# Side-chain substitutions in a minibinder against an actinomycete Fe-S metabolism protein

A methionine projected from a helix at the binding site of the target, an Fe-S metabolism associated domain-containing protein from Actinomycetes. Its flexible, nonpolar side chain lay in a surface that also offered acidic residues, short loops and an arginine. All structures and outcomes here were in silico predictions, and none was measured.

Target sequence, possibly a single domain: MTVLPHDPSSDTPHLPEALLELVQDLADLSPTERMDLLTELADELPPPPPQLAGDPGFERVEECQSPVNVLAQVRDETVSMHVEAPPSATATRALAAILREGVDGEPVAAVLALPADLPLRLGLEGTVSPLRLGGMAGMLARVQRQVRTATR

Starting binder, 86 residues: SEELERLIEEMREEAAEMAEEGQEELAEYALAALDTAERIVEEYEDPEEIEREIFRRFRNLDFIFGDLMDAFYEVLEELKEEAENN

Here is the predicted structure of the unmutated complex.
Amino acid sequence: MTVLPHDPSSDTPHLPEALLELVQDLADLSPTERMDLLTELADELPPPPPQLAGDPGFERVEECQSPVNVLAQVRDETVSMHVEAPPSATATRALAAILREGVDGEPVAAVLALPADLPLRLGLEGTVSPLRLGGMAGMLARVQRQVRTATR
Amino acid sequence: SEELERLIEEMREEAAEMAEEGQEELAEYALAALDTAERIVEEYEDPEEIEREIFRRFRNLDFIFGDLMDAFYEVLEELKEEAENN
């Protein structure tokens, strides 16, 4: 494998280090091993704090057929991300957990710099259906819009 | 239920297409899981037990069969409501 100095097309934003590490971890796994890892991430997705239950800022992610809602808040230029998803929505919960790795606790600038095609950069197309990856894209778009609104 | 069995058959058709497109390992996994899922649907009468067994053993199908798994859980929810109303 040849290591390049840098990719000229990297004028677009880079993925956060945590997501790059995940991509590397997934790259050496079989499809079934990837699904096992993703299932662990789904189980680790925290519920929103109780004080945010029913917060009107939660936005339905229409790309998801399950009732999935996202809320991003900004405090001191730092983003928090919260997800409501049914326990049975294993794939959506896993993808939300991954997205939170790049969003939750991160600076506003870093969150807004995440590429719109982030789901396609994770190397999951042979493991996760395109519909599920589209749901992740929907979550990211709504989070970024909420962050923009909160900082204007 | 006949509707659950229809959804399983639709998932089998998609898995066969995956094999033809070069995803043989994932297709084999999915087909084996669907064979077991069909036995669960046939063995259990209680939709809550079906849901628990499917979630416990085959929640990974949610990565593979997006829309069809969503429909599968929706049918189970409808069956649970019917059981409670009777």

That methionine, Met35, initially contacted binder helices 2 and 3, while target Arg132 met the end of helix 3 and the start of helix 4. All substitutions were in the binder. Each variant was built on and compared with the working design, the best one up to that point.

## 1. Q23E, E25H, D62G, D70E

Binder Gln23 had hydrogen-bonded to the backbone of target Gly126, and Glu25 had rested on target Pro31. Binder Asp62 and Asp70 both formed salt bridges with target Arg132, and Asp62 also hydrogen-bonded to the target backbone at Thr90 and Ala91.

The variant underperformed severely in silico and was dropped. No reliable pose emerged. Losing the Asp62 carboxylate was a plausible cause, although the substitutions were not separated.

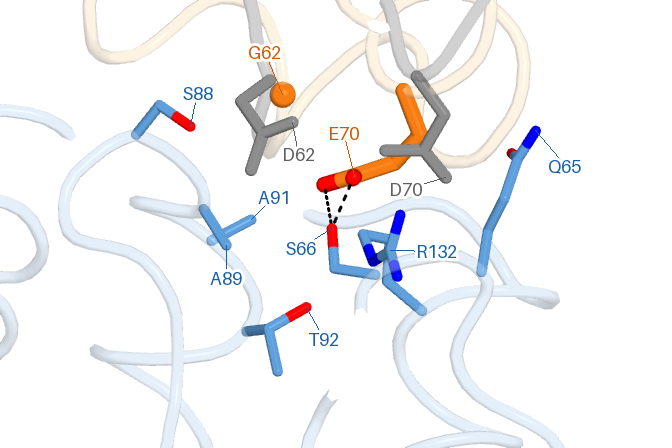
D62G and D70E near target Gln65, Ala91 and Arg132, with old side chains in gray, new ones in orange and target residues in blue. Throughout, dashed lines are the polar contacts of just the one model drawn; some don't hold up in repeat predictions, and the text doesn't count them.

## 2. N60Q

Binder Asn60, in helix 3, had lain against target Met35.

N60Q outperformed the starting design in silico and became the working design. Glutamine kept that contact and added hydrogen bonds to target Asp36, Thr39 and the Met35 backbone. Its extra methylene probably brought the amide within reach of these partners. Binder Glu25 also gained a hydrogen bond to target Thr32.

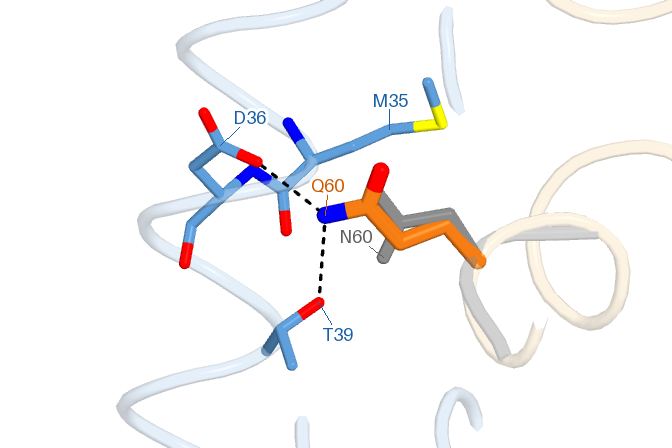
N60Q beside target Met35, Asp36 and Thr39.

## 3. E25L, L26S, F55M

In helix 2, binder Glu25 had hydrogen-bonded to target Thr32, and Leu26 had covered target Pro31 and Met35. Binder Phe55, in helix 3, lay on target Pro87 and Ser88.

In silico, this combination underperformed by a wide margin and was discarded. Met55 preserved the contacts of Phe55, but Leu25 and Ser26 only grazed the target, and binder Tyr29 lost target Thr32 and Met35. Loosening of helix 2 may have explained the decline.

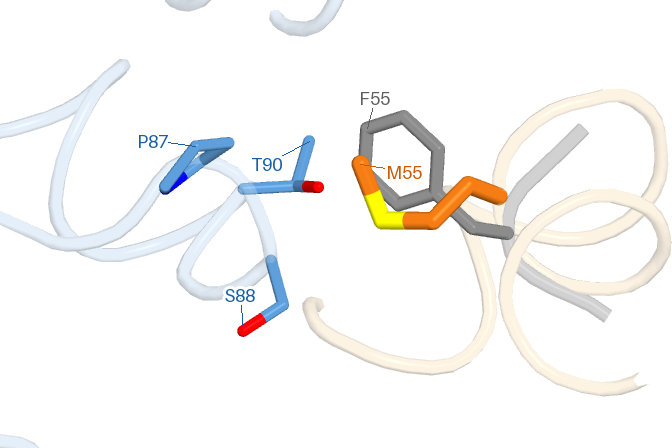
F55M beside target Pro87, Ser88 and Thr90.

## 4. Q23R, L26V, E51F, Q60K

Binder Gln23 had bonded to the target Gly126 backbone, Leu26 had touched target Pro31 and Met35, and Glu51 had lacked a steady partner. Binder Gln60 held its hydrogen bonds around target Asp36.

Together these outperformed the working design in silico, and all were carried forward. Lys60 lay along target Thr32 and Met35 and formed a salt bridge with Asp36. Phe51 reached target Ser88, Arg23 leaned on Gly126, and Val26 retained Pro31. The new charge pair and aromatic contact were both plausible contributors, but neither was tested alone.

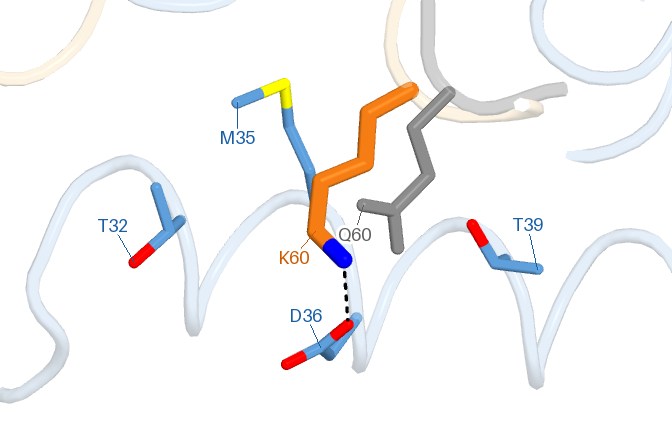
Q60K among target Thr32, Met35, Asp36 and Thr39.

## 5. Y29F

Binder Tyr29, in helix 2, had rested against target Thr32.

Removing its hydroxyl gave a variant that underperformed in silico and was not kept. The ring contacted target Met35 instead, and binder Lys60 traded contact with target Thr32 for packing against Asp36. These small rearrangements did not clearly explain the result.

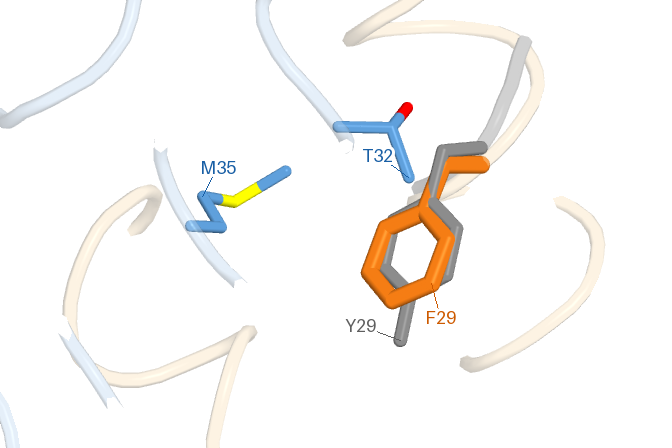
Y29F near target Thr32 and Met35.

## 6. R59W

Binder Arg59, in helix 3, had contacted target Thr39 and Thr90, donating a hydrogen bond to the latter and forming a salt bridge with Asp43.

The tryptophan variant underperformed heavily in silico, so arginine stayed. Trp59 retained only the Thr39 contact. A neutral ring presumably could not replace a long cationic side chain that reached both a carboxylate and a hydroxyl.

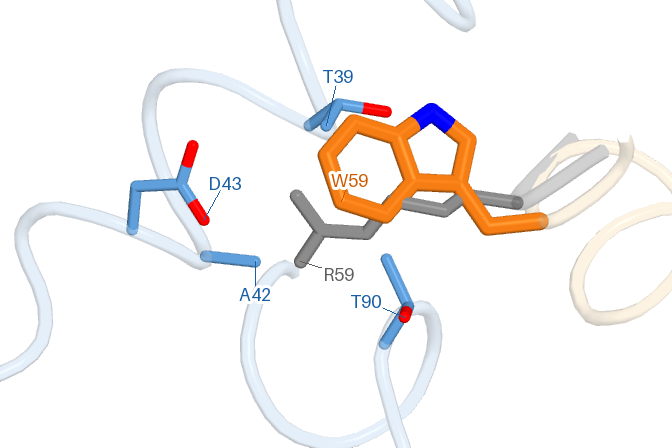
R59W with target Thr39, Ala42, Asp43 and Thr90.

## 7. K60I, D62Q, F63H, G66Y

Binder Lys60 had paired with target Asp36, while Asp62 and the Gly66 backbone had engaged target Arg132. Binder Phe63 sat among target Met35, Leu38, Thr90, Ala91, Ala94 and Val128.

This set was rejected after greatly underperforming in silico. The complex could not be placed with confidence. Removing salt-bridging charges while making a pocket residue more polar probably disrupted several anchors at once.

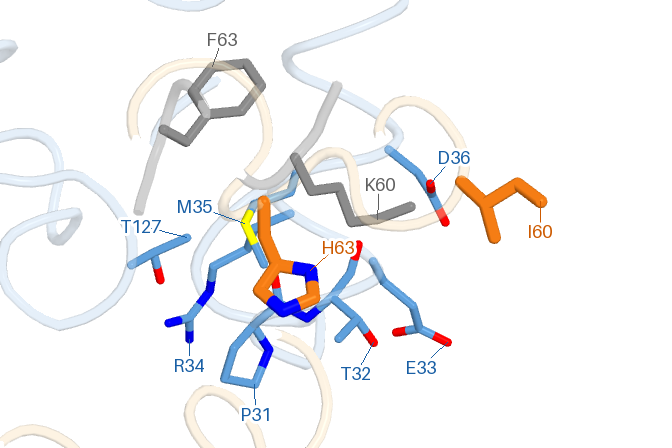
F63H and K60I, laid onto the earlier design's pose, near target Thr32, Met35, Asp36 and Thr127.

## 8. E24V, Y29F, V75A

Binder Tyr29 had touched target Thr32, whereas Glu24 in helix 2 and Val75 in helix 4 had made no steady target contact.

The working design was retained, as the variant underperformed it in silico. Phe29 touched both target Thr32 and Met35, and the other new residues stayed off the interface. Broader contact at position 29 was evidently insufficient for a gain.

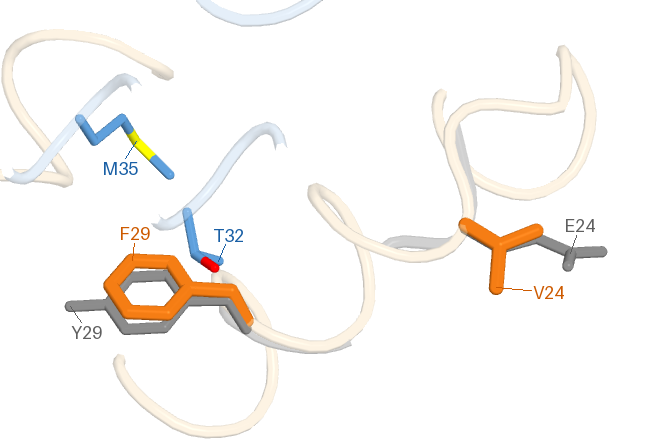
Y29F and E24V, shown with target Thr32 and Met35.

## 9. F55R, K60Q, F63I, A83E

Binder Phe55 had covered target Pro87 and Ser88, Lys60 had paired with target Asp36, and Phe63 had filled the pocket beside target Met35. Binder Ala83 had no steady partner.

The variant markedly underperformed in silico and was set aside. Ile63 still reached target Leu38 and Val128 but lost Met35 and Ala94, suggesting an incompletely filled pocket. Gln60 replaced the salt bridge with a hydrogen bond, Arg55 kept the loop contacts, and Glu83 stayed clear. Binder Arg59 also lost its bond to target Thr90, so the cause remained uncertain.

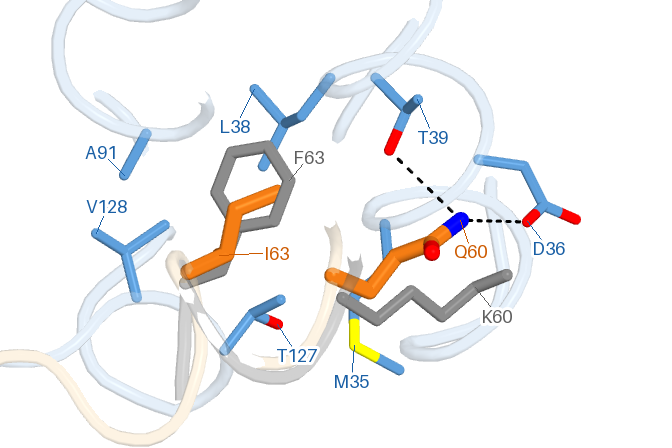
F63I and K60Q near target Met35, Asp36, Leu38 and Val128.

## 10. S1N, Y29F, F55H

Binder Ser1 had made no steady target contact, Tyr29 had touched target Thr32, and Phe55 had lain on target Pro87 and Ser88.

These substitutions underperformed in silico and went no further. Phe29 spanned target Thr32 and Met35, but His55 only brushed the loop, and binder Arg59 lost its contact with target Thr39 and its bond to Thr90. The smaller, more polar ring may have covered the proline poorly, although Y29F alone had also underperformed.

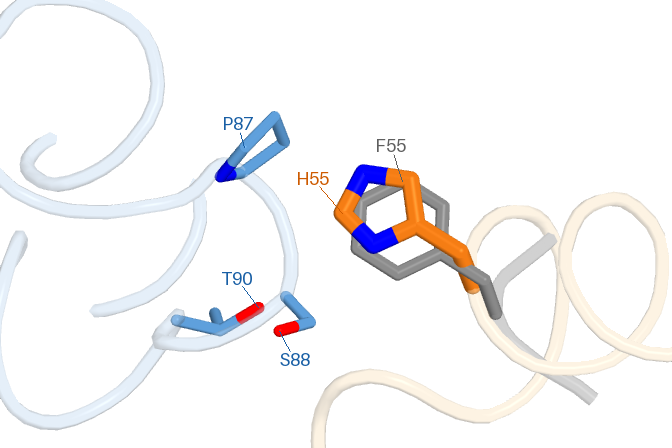
F55H beside target Pro87, Ser88 and Thr90.

## 11. E25D, R59E, F65Y

Binder Glu25 had hydrogen-bonded to target Ser30 and touched Pro31, and binder Arg59 had paired with target Asp43. Binder Phe65, in the loop after helix 3, skimmed target Ser129.

A large in silico underperformance ruled this variant out. Glu59 still contacted target Thr39 and Thr90 but placed a negative charge near Asp43, probably turning attraction into repulsion. The shorter Asp25 scarcely reached the target, and Tyr65 remained marginal.

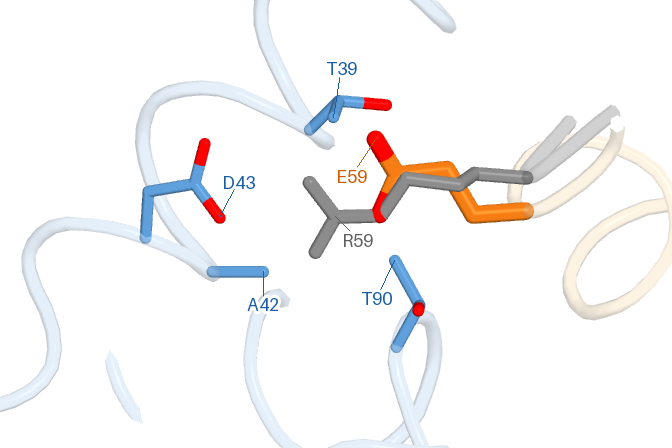
R59E with target Thr39, Ala42, Asp43 and Thr90.

## 12. E25K, F51K, F65M, Y73R

Binder Glu25 had engaged target Ser30 and Pro31, and Phe51 had rested on target Ser88. Binder Phe65 and Tyr73 lightly touched target Ser129 and Ser88, respectively.

The variant underperformed sharply in silico, and none of it was kept. Arg73 hydrogen-bonded to the target Ser88 backbone but approached the like-charged Arg132. Lys25 and Met65 had no steady partners, Lys51 hardly met Ser88, and binder Val26 and Phe55 lost their packing. Repulsion and reduced nonpolar contact may both have contributed.

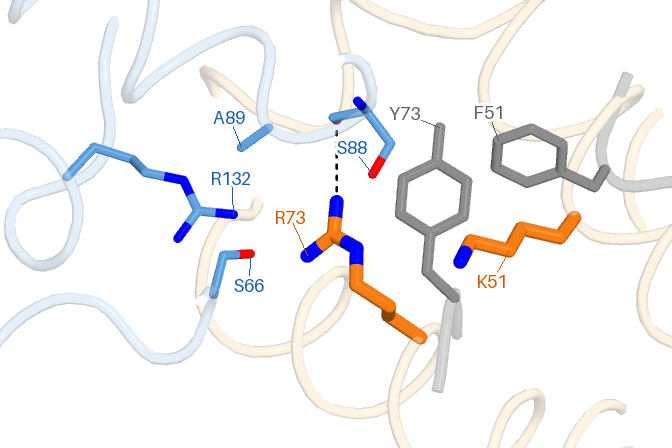
Y73R and F51K near target Ser66, Ser88, Ala89 and Arg132.

## 13. Y29F, A32E, F58V

Binder Tyr29 had contacted target Thr32, while binder Ala32 in helix 2 and Phe58 in helix 3 had no steady target partners.

This variant outperformed in silico and became the working design. Phe29 covered target Thr32 and Met35, as it had in variants 8 and 10, while Glu32 and Val58 remained off the interface. The contacts therefore did not explain the gain. A32E or F58V might have adjusted the binder's own helix packing, but neither was isolated.

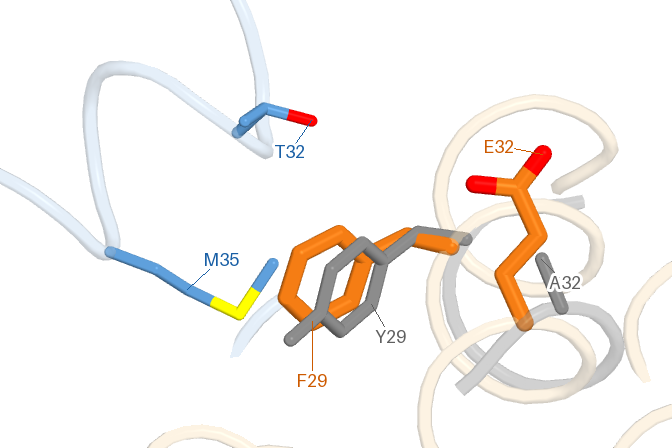
Y29F and A32E, shown with target Thr32 and Met35.

## 14. F63K

Binder Phe63 had occupied the pocket lined by target Met35, Leu38, Ala91, Ala94 and Val128, with a backbone hydrogen bond to Ser129.

With lysine there, the design underperformed drastically in silico, and phenylalanine was retained. No dependable pose was obtained. The cost of burying a charge among nonpolar side chains, along with losing the ring, was the likely reason.

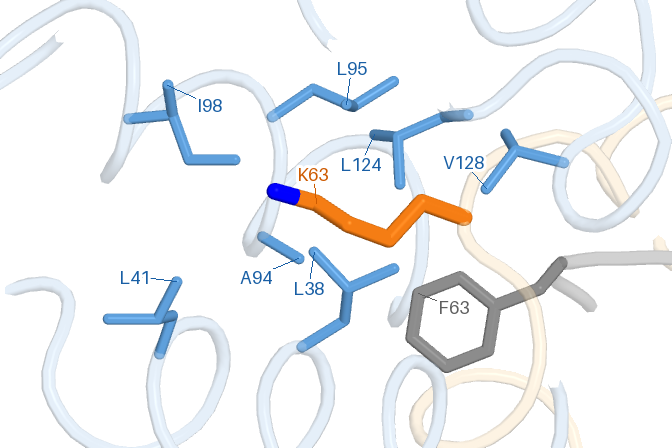
F63K, laid onto the earlier design's pose, among target Leu38, Ala94, Leu95 and Val128.

## 15. G66N

Binder Gly66, at the start of helix 4, had hydrogen-bonded through its backbone to target Arg132.

G66N underperformed in silico and was not adopted. Asparagine kept the bond and added contacts with target Leu131 and Arg132, so lost contacts were not the explanation. A side chain may have crowded this close approach or strained a backbone suited to glycine.

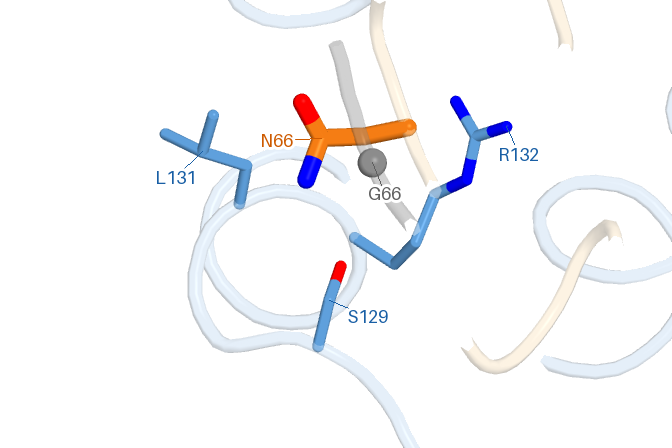
G66N beside target Ser129, Leu131 and Arg132.

## 16. E25I, R59M, K60H, D70E

Binder Glu25 had touched target Pro31. Binder Arg59, Lys60 and Asp70 had formed salt bridges with target Asp43, Asp36 and Arg132, respectively.

In silico the variant badly underperformed the working design, which stood. Its pose was unresolved. Methionine and a mostly neutral histidine probably left the target's aspartates without partners, although the longer Glu70 could also have fitted poorly.

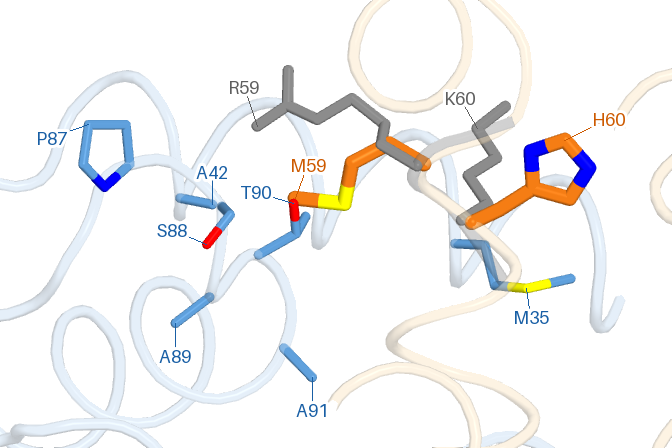
R59M and K60H, laid onto the earlier design's pose, near target Met35, Ala42 and Thr90.

## 17. E25V, F29W, R59H

Binder Glu25 had rested on target Pro31, Phe29 on target Thr32 and Met35, and Arg59 had linked target Asp43 and Thr90.

This combination underperformed substantially in silico and was discarded. It yielded no trustworthy pose. Histidine was probably too short and too weakly charged to replace arginine, though the helix 2 substitutions may have added to the loss.

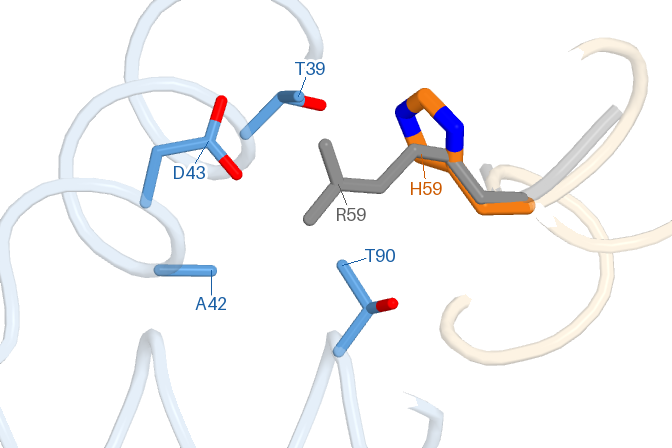
R59H with target Thr39, Ala42, Asp43 and Thr90.

## The final design

Variant 13 was the best overall. It far outperformed the starting design in silico, with a confidently predicted interface, and carried Q23R, L26V, Y29F, A32E, E51F, F58V and N60K.

Final sequence: SEELERLIEEMREEAAEMAEEGREEVAEFALEALDTAERIVEEYEDPEEIFREIFRRVRKLDFIFGDLMDAFYEVLEELKEEAENN

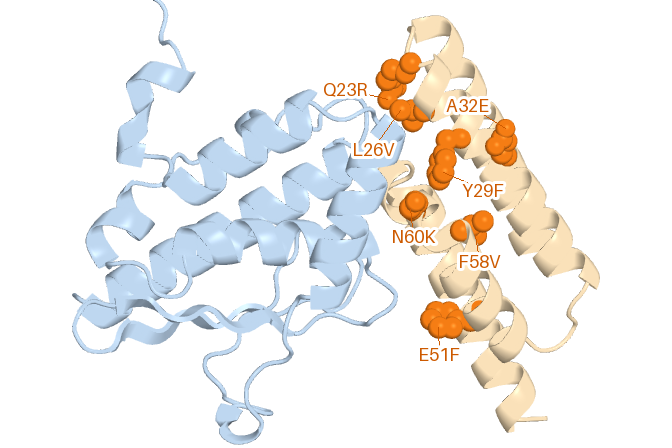
The final complex, with the target in pale blue, the binder in pale orange and side chains that differ from the start as orange spheres.

## What the predictions favored

The predictions favored a nonpolar anchor flanked by complementary charges, mostly on binder helix 3. Phenylalanine at position 63 filled the pocket beside target Met35 and Leu38. Arginine at 59 paired with target Asp43 and Thr90. Position 60 suited a long polar side chain reaching target Asp36: glutamine outperformed asparagine, and lysine was retained as part of a group.

Around target Arg132, the preferred arrangement was aspartate at binder positions 62 and 70, though neither was tested alone, and glycine at 66. At the edges, the best design kept Phe51 and Phe55 against the target loop at Pro87 and Ser88, and Glu25 and Val26 against target Pro31. Phenylalanine at binder position 29 was favored only alongside A32E and F58V.

The modelled outcomes argued against charge in the pocket, replacing binder Arg59, and putting like charges near target Asp43 or Arg132. Added contacts alone did not ensure better predicted binding.